A phenylalanine on a surface loop, flanked by small alanine and glycine residues, is the landmark of this site on a bacteriophage-related protein from Burkholderiales. Facing it is a helical minibinder of 82 residues.

Target sequence: MITLSVPVRNGRLAVIGQALDAGAAGGLLRLYSAPRPDIGQALAEQVLLAEVRLPQPCMGSLEGGRLVFAPIGQALCRRSGVAAWARLCNSDGRWVADLDAGLPESGAEVELSKLQVFAGGAVNVELAELTE

Starting binder: SEEALKDFIEMFESLEKVIEHNPARYKQYLESMDFEKTLKEYQEEKGVKFSEEEIEEFKKVFEERKKKLLEKVKELEEEENQ

Here is the predicted structure of the unmutated complex.
């Protein structure tokens, strides 16, 4: 495992933010049911529960090897289920990063107001962050 | 009514998948789930109010499904310890 300086860690996180911001519209945060896929695995049984457009620019702050997203807000739920993980996508809906989702204080990168969601309802994204 | 029951069942089916993949992470969450809170949030989000008969039906399903998942968590924990 290599040890990276803060400027390099920030630079790597900035690449993720730039990928999300690259299109004419902002990127997307999609909430899914379990399981979170392994790298290189296509989605199969996962249910897309909710989707929300990211702000553009999406980065709220980037310092100390930590990217905190600008406020995201409410995601409208299309299906019922339990949110377990999130996918960040560029404006075209293409995969950029997969993150854990959980309640505040869970240690997940995406913090939600609740995990139980119902079709036609909503859930608030309280915080989203990446740490190198 | 039928839509709400479907929503509750789908929620529990989704919860079963998280339990199967990571029972330790979700055990305490499952134990903390509360019918009255879930029902209140559902009714507020959907803009509906259910009859007492409907509520009793939903509660029965909720508690039965929660109990089954808690039993499943115990079985999975016992298998890991053997």
């Amino acid at each position: 495992m290599i040890t990276l300086s803060v400027p390099v860690r920030n630079g790597r996180l900035a690449v993720i933010g730039q990928a999300l911001d690259a299109g004419a519209a902002g990127g997307l945060l999609r909430l899914y049911s379990a399981p979170r896929p392994d790298i290189g695995q296509a989605l199969a049984e996962q249910v897309l529960l909710a989707e929300v457009r990211l702000p553009q620019p999406c980065m709220g702050s980037l310092e100390g090897g930590r990217l905190v997203f600008a406020p995201i807000g409410q995601a409208l739920c299309r299906r019922s289920g339990v949110a377990a993980w999130a996918r960040l996508c560029n404006s075209d809906g293409r995969w950029v990063a997969d993150l854990d989702a959980g309640l505040p204080e869970s240690g997940a990168e995406v913090e939600l107001s609740k995990l139980q969601v119902f079709a036609g309802g909503a859930v608030n994204v309280e915080l989203a962050e990446l740490t190198e | 009514s039928e839509e709400a029951l479907k929503d509750f069942i789908e929620m529990f089916e989704s919860l079963e998948k998280v339990i199967e993949h990571n029972p330790a992470r979700y055990k305490q969450y499952l134990e903390s789930m509360d019918f009255e809170k879930t029902l209140k949030e559902y009714q507020e989000e959907k803009g509906v109010k259910f009859s007492e008969e409907e509520i009793e039906e939903f509660k029965k399903v909720f508690e039965e499904r929660k109990k089954k998942l808690l039993e499943k968590v115990k079985e999975l924990e016992e298998e890991e310890n053997q």

All structures and effects here come from computer prediction, not from measurement. Each step alters the working design, the best so far, and is judged against it; changes carry forward only where they are said to be kept. Changes are always to the binder, while other numbered residues, such as the landmark Phe118, belong to the target unless marked otherwise.

Q: True or false: with leucine 15 to proline and lysine 46 to tyrosine, the binder is predicted to outperform the working design.

A: False, it falls far short. Binder Leu15, in the first helix, rested on Val82, and binder Lys46, in the third, hydrogen-bonded to the Ala119 backbone. The variant has no reliable modelled placement. Proline disrupts helices, making it a natural suspect, but either change could be responsible.

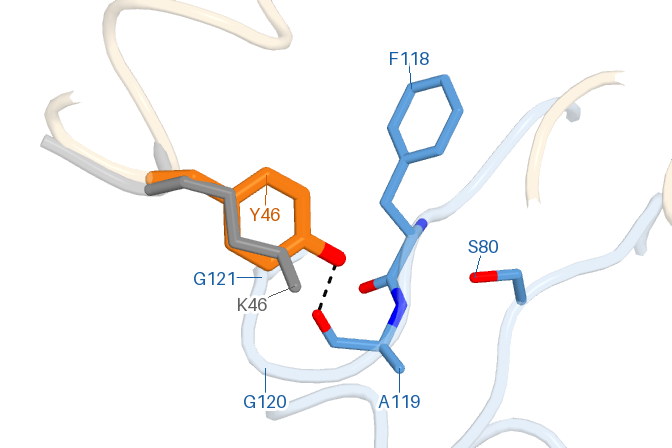
Lysine 46 to tyrosine near target Phe118, Ala119 and Gly120, with the old side chain gray, the new one orange and target residues blue. The close-ups each come from a single predicted structure, whose polar contacts are dashed; the description keeps to bonds found in a majority of the models.

Q: With serine 14 to valine and histidine 21 to glutamate, is the binder predicted to bind less well?

A: Yes, much less well. In the binder's first helix, Ser14 lay against Gly81 and Val82, hydrogen-bonding to the latter's backbone, while His21 leaned on Pro35. No trustworthy complex emerges. Valine lacks serine's hydroxyl and glutamate has no ring to lay against proline, so both losses may matter.

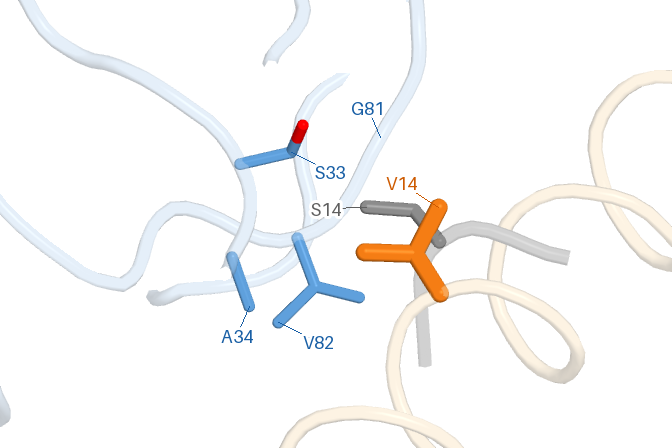
Serine 14 to valine beside target Ala34, Gly81 and Val82.

Q: Does glutamate 41 to glutamine make a better binder in the prediction?

A: Yes, a far better one, and the change is kept. The third-helix glutamate only grazed Lys114. Glutamine settles against Lys114 and Phe118 and hydrogen-bonds to the Gln116 backbone. Its amide can donate a hydrogen bond, which a carboxylate cannot, and that probably suits this spot better than a negative charge does.

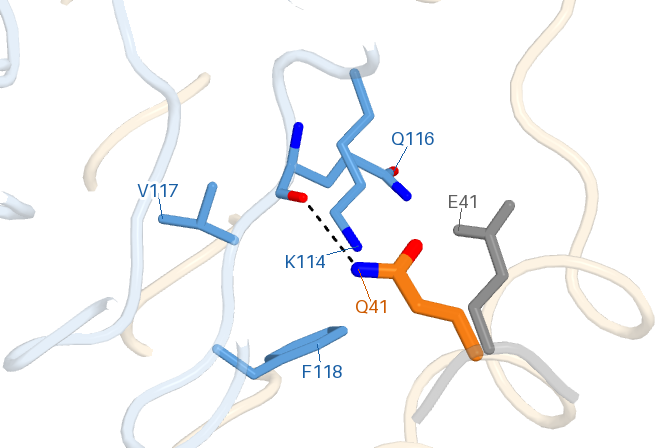
Glutamate 41 to glutamine among target Lys114, Gln116 and Phe118.

Q: Might you tell me whether glutamate 45 to aspartate weakens predicted binding?

A: It does, greatly. This third-helix position retains its salt bridge with Lys114 and its contact with Gly121. Elsewhere, though, binder Met11 leaves Val82 and binder Arg25 loses its bond to the Ala101 backbone. Perhaps the shorter acid can reach the lysine only by pulling the binder out of position.

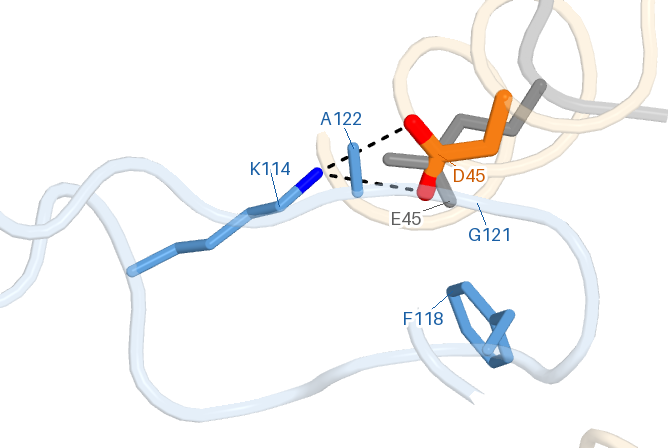
Glutamate 45 to aspartate near target Lys114 and Gly121.

Q: If phenylalanine 8 to leucine and glutamate 10 to aspartate go in, is the modelled complex more or less stable?

A: More stable, and both first-helix changes are kept. Binder Asp10 rests on Ser80, which the glutamate only skimmed, and binder Met11 gains contact with Gly81. Meanwhile Phe118 is barely reached by the new leucine and loses touch with binder Asp7. The helix may sit more comfortably, but this step cannot show which change helps.

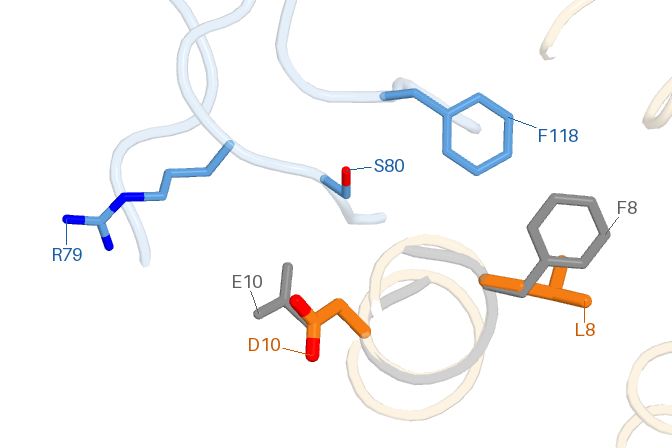
Phenylalanine 8 to leucine and glutamate 10 to aspartate, with target Arg79, Ser80 and Phe118.

Q: Could you let me know whether methionine 11 to phenylalanine tends to improve or spoil predicted binding?

A: It spoils it badly. From the first helix, methionine reached Gly81, Val82, Gln116 and Phe118; with phenylalanine, the binder finds no dependable placement. Both are hydrophobic, so the likely trouble is shape: a flexible chain fits where a broad, rigid ring does not.

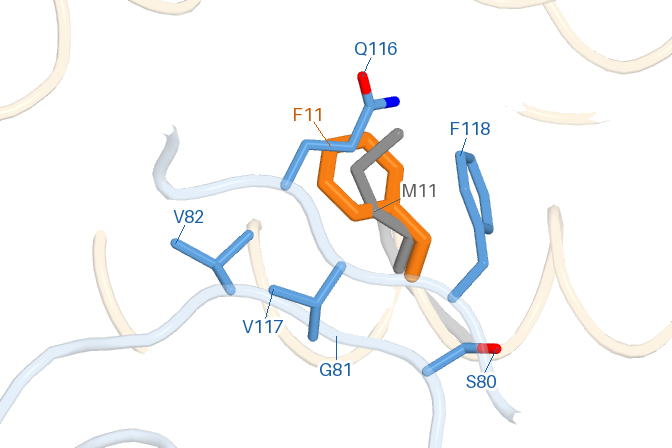
Methionine 11 to phenylalanine amid target Gly81, Val82, Gln116 and Phe118.

Q: True or false: the tyrosine 29 to glutamate variant is expected to outperform the working design.

A: False, it does far worse. The second-helix tyrosine covered Leu103 and Leu115 and hydrogen-bonded to the Gln116 backbone, whereas glutamate scarcely reaches Leu115 and Gln116. Binder Arg25 also loses its links to Asp100 and Ala101, and binder Thr38 its bond to Gln116. A charged group seems a poor partner for these leucines.

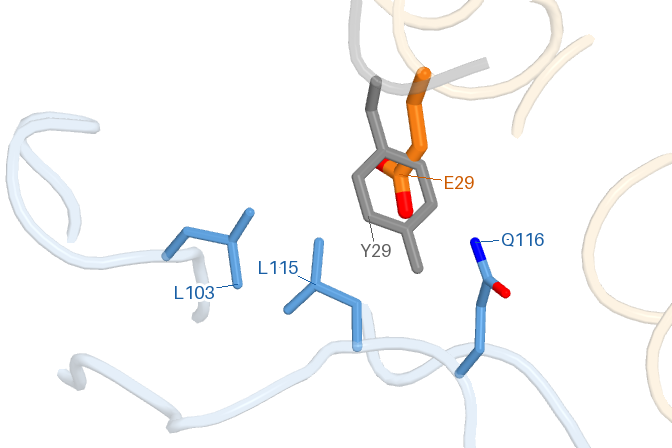
Tyrosine 29 to glutamate facing target Leu103, Leu115 and Gln116.

Q: Does aspartate 10 to glutamate leave the binder predicted to bind less well?

A: No, about as well, so aspartate stays. The restored glutamate only brushes Ser80 and Gly81, where aspartate sat against Ser80. Since undoing this change costs so little, the earlier paired gain probably came mainly from binder Leu8, although its sparse contacts do not explain why.

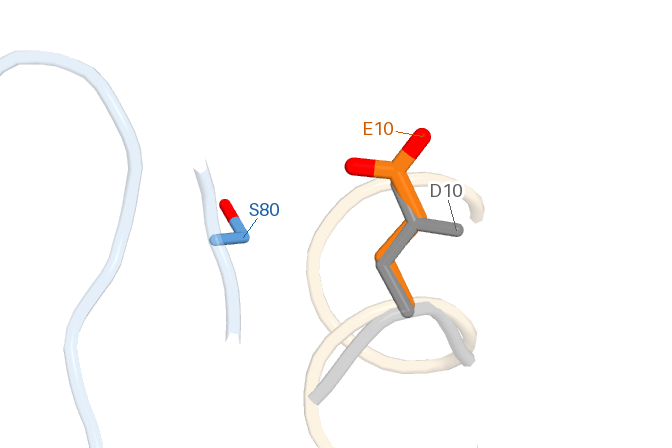
Aspartate 10 to glutamate beside target Ser80.

Q: Do leucine 8 to tryptophan and lysine 46 to isoleucine make a better binder, as modelled?

A: No, a much worse one. Tryptophan, like leucine, hardly meets Phe118. Isoleucine touches Gly120 but cannot reproduce lysine's hydrogen bond to Ala119. Binder Thr38 and Gln41 also lose bonds to Gln116. Added bulk or the missing lysine could each have shifted the interface.

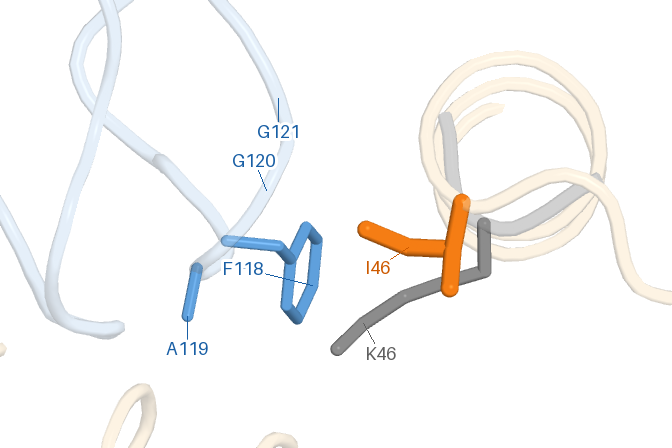
Lysine 46 to isoleucine near target Phe118, Ala119 and Gly120.

Q: I wonder whether valine 18 to alanine makes this a weaker binder in the prediction?

A: Not weaker; stronger, in fact, and the change is kept. The first-helix valine touched Ala34 and Val82, while alanine only just reaches Ala34. The contacts do not account for the gain. Alanine favors helices more than valine does, and its small size may ease the fit.

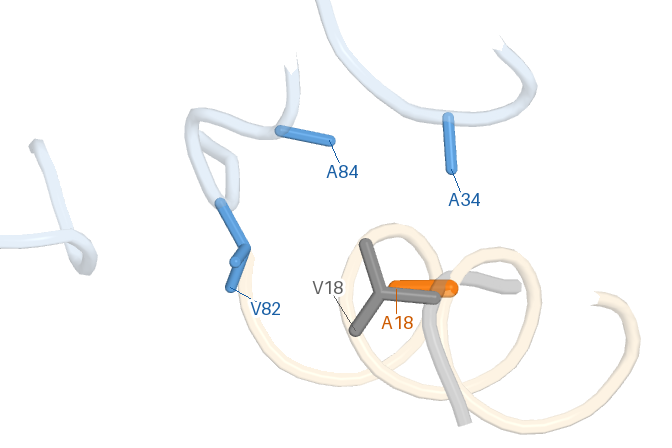
Valine 18 to alanine near target Ala34, Val82 and Ala84.

Q: With leucine 15 to glutamine and methionine 33 to proline, is the computed complex more or less stable?

A: Far less stable. Glutamine stays on Val82 and adds a hydrogen bond to Gln116, while proline, in a binder loop, gives up methionine's faint contact with Gln116. Binder Tyr29 and Thr38 lose their bonds to Gln116, and binder Met11 leaves Val82. The new bond may displace better ones, or proline may distort the loop.

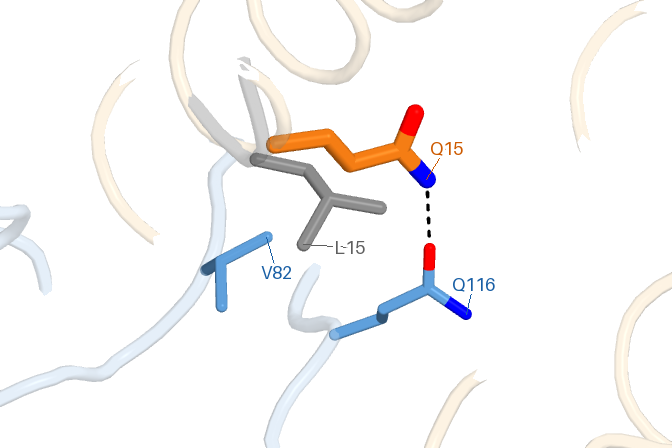
Leucine 15 to glutamine beside target Val82 and Gln116.

Q: Would you say glutamate 45 to histidine tends to improve or spoil predicted binding?

A: It spoils it severely. Histidine still touches Gly121, but the salt bridge with Lys114 becomes a hydrogen bond, and binder Gln41 loses its hold on Lys114 and the Gln116 backbone. Taken with the aspartate result, this suggests the position needs both glutamate's charge and its reach.

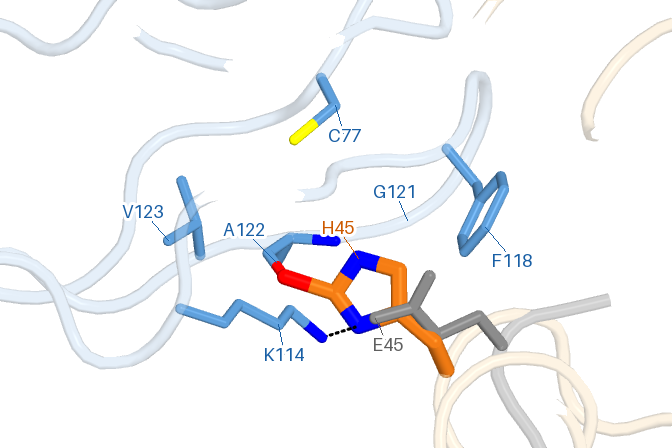
Glutamate 45 to histidine near target Lys114, Phe118 and Gly121.

Q: True or false: the tyrosine 42 to lysine variant is predicted to beat the working design.

A: False, it trails by a wide margin. Lysine still lies against Phe118 from the third helix, and binder Asp7 and Glu45 now touch that ring too, so lost contacts are not the explanation. A thin, charged chain presumably covers the phenylalanine less well than an aromatic ring.

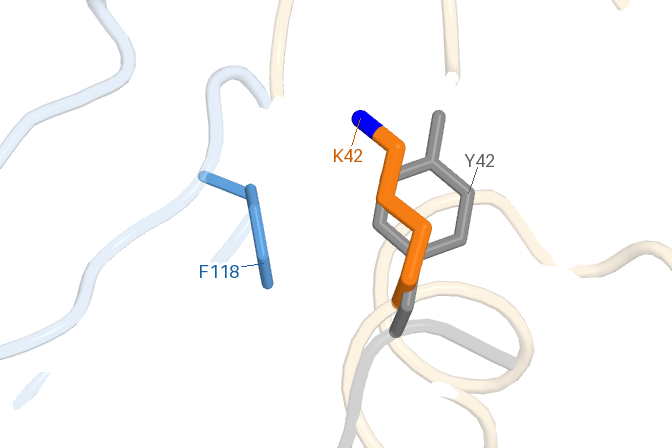
Tyrosine 42 to lysine against target Phe118.

Q: Is the methionine 11 to arginine variant expected to bind less well?

A: Yes, far less well. Arginine trades Val82 for Val117 and bonds to the Gln116 backbone. Some contacts appear elsewhere, but binder Thr38 and Gln41 lose bonds to Gln116, and the latter also leaves Lys114. A large charged group in this largely nonpolar spot appears to upset its neighbors.

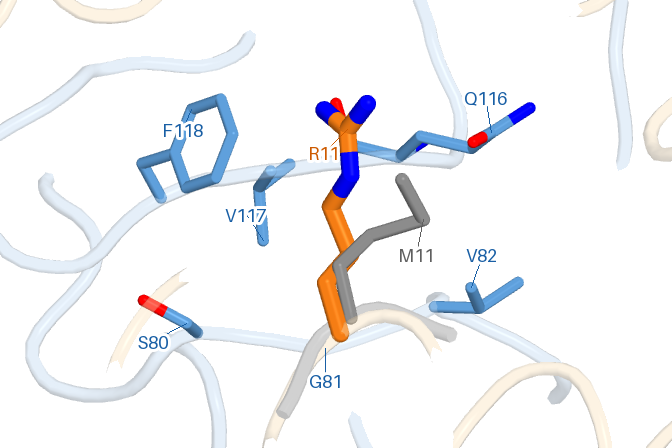
Methionine 11 to arginine among target Val82, Gln116, Val117 and Phe118.

Q: Does leucine 15 to lysine give a better predicted binder?

A: No, a worse one. Lysine remains on Val82 and bonds to Gln116, and binder Gln28 gains contacts with Leu103 and Leu115. In exchange, binder Met11 loses Gly81, binder Arg25 its bond to Ala101, and binder Tyr29 its contact with Leu103. As with glutamine here, reaching Gln116 may disturb an arrangement that nonpolar leucine supports.

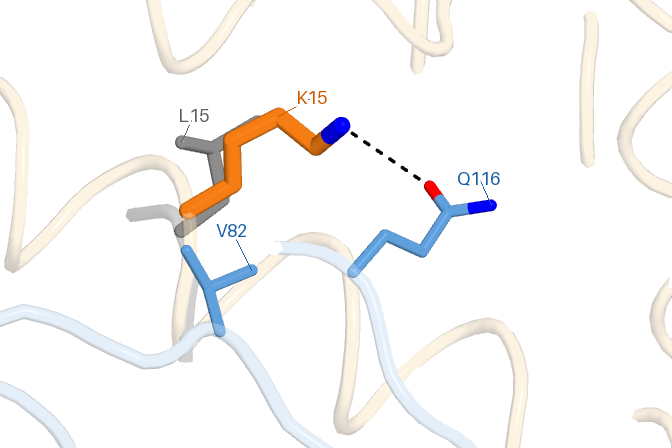
Leucine 15 to lysine beside target Val82 and Gln116.

Q: May I ask whether alanine 18 to valine with tyrosine 29 to phenylalanine weakens modelled binding?

A: Yes, greatly. Valine regains Ala34 and Val82, but it has already fared worse than alanine here. Phenylalanine retains Leu115 while losing Leu103 and, lacking a hydroxyl, the bond to the Gln116 backbone. The size of the drop suggests that the hydroxyl matters too, though it is not tested alone.

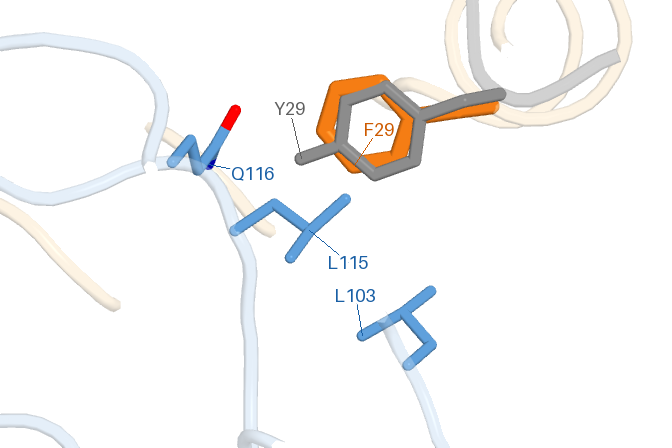
Tyrosine 29 to phenylalanine facing target Leu103, Leu115 and Gln116.

Q: If aspartate 10 to threonine goes in, is the predicted complex more or less stable?

A: About equally stable, and aspartate remains. Threonine rests on Ser80 just as aspartate did. With glutamate also tolerated, this position seems to require neither a particular length nor a negative charge.

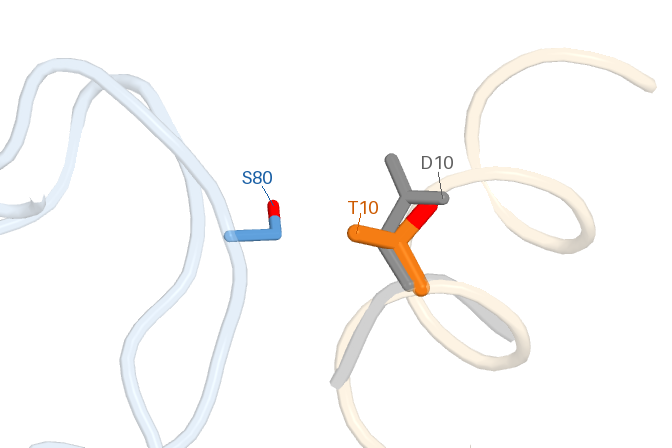
Aspartate 10 to threonine beside target Ser80.

Q: Please tell me, do methionine 11 to tyrosine and lysine 46 to valine improve or spoil computed binding?

A: They spoil it heavily. Tyrosine preserves methionine's partners and adds a bond to Gln116, but valine loses the Ala119 bond and barely reaches that loop. Binder Tyr29 also slips off Leu103. Either change could be at fault, and the earlier phenylalanine result makes a ring at position 11 suspect.

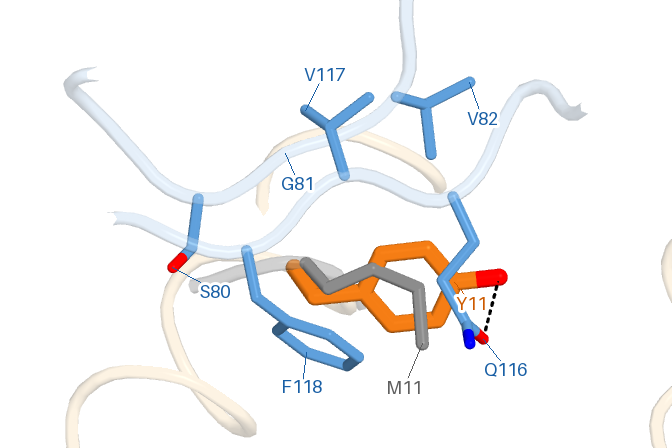
Methionine 11 to tyrosine amid target Gly81, Val82, Gln116 and Phe118.

Q: True or false: arginine 25 to isoleucine with tyrosine 42 to arginine is predicted to outperform the working design.

A: False, it underperforms. The second-helix arginine formed a salt bridge with Asp100 and bonded to the Ala84 and Ala101 backbones; isoleucine makes no lasting target contact. The new arginine at 42 stays on Phe118, but binder Lys46 loses its Ala119 bond. The missing polar anchor and the missing ring may both contribute.

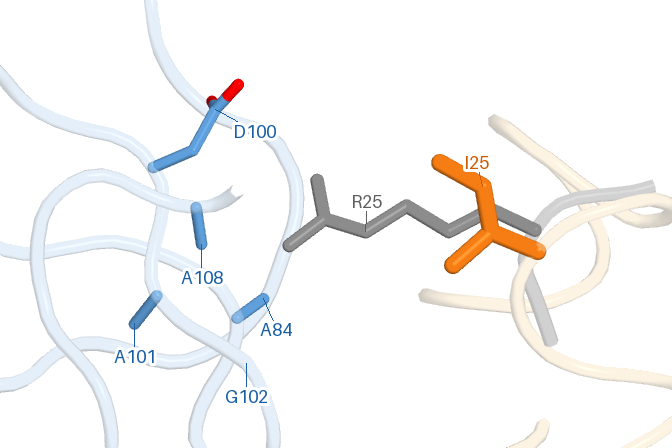
Arginine 25 to isoleucine near target Ala84, Asp100 and Ala101.

Q: Which design comes out best overall?

A: The one combining phenylalanine 8 to leucine, glutamate 10 to aspartate, valine 18 to alanine and glutamate 41 to glutamine. It is predicted to bind far better than the starting design, with a confidently modelled interface.

Final binder: SEEALKDLIDMFESLEKAIEHNPARYKQYLESMDFEKTLKQYQEEKGVKFSEEEIEEFKKVFEERKKKLLEKVKELEEEENQ

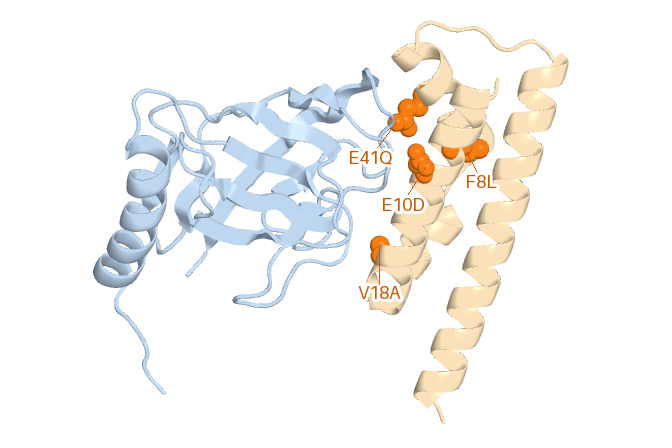
The whole final complex, with the target pale blue, the binder pale orange and side chains that differ from the start as orange spheres.

Q: What does this target want from a binder?

A: The predictions favor a close fit along the loop from Lys114 to Ala119. On the binder, that means flexible, nonpolar Met11 between Val82 and Phe118, aromatic Tyr42 on Phe118, and a long acid, Glu45, paired with Lys114. Binder Tyr29 covers the target's leucines and joins binder Thr38 and neutral Gln41 in hydrogen-bonding to Gln116.

Nearby, the predictions prefer leucine at binder positions 8 and 15 and small alanine at 18, while position 10 accepts the different polar residues tried. Binder Ser14, His21, Arg25 and Lys46 look worth retaining for their contacts with Val82, Pro35, Asp100 and Ala119 respectively, though each was replaced only alongside another change.

The predictions argue against rings or arginine at binder position 11, charges at 15, 29 or 42, a shorter or neutral residue at 45, and probably proline within a helix. They also discourage adding a hydrogen bond to Gln116 at the expense of the contacts already around it.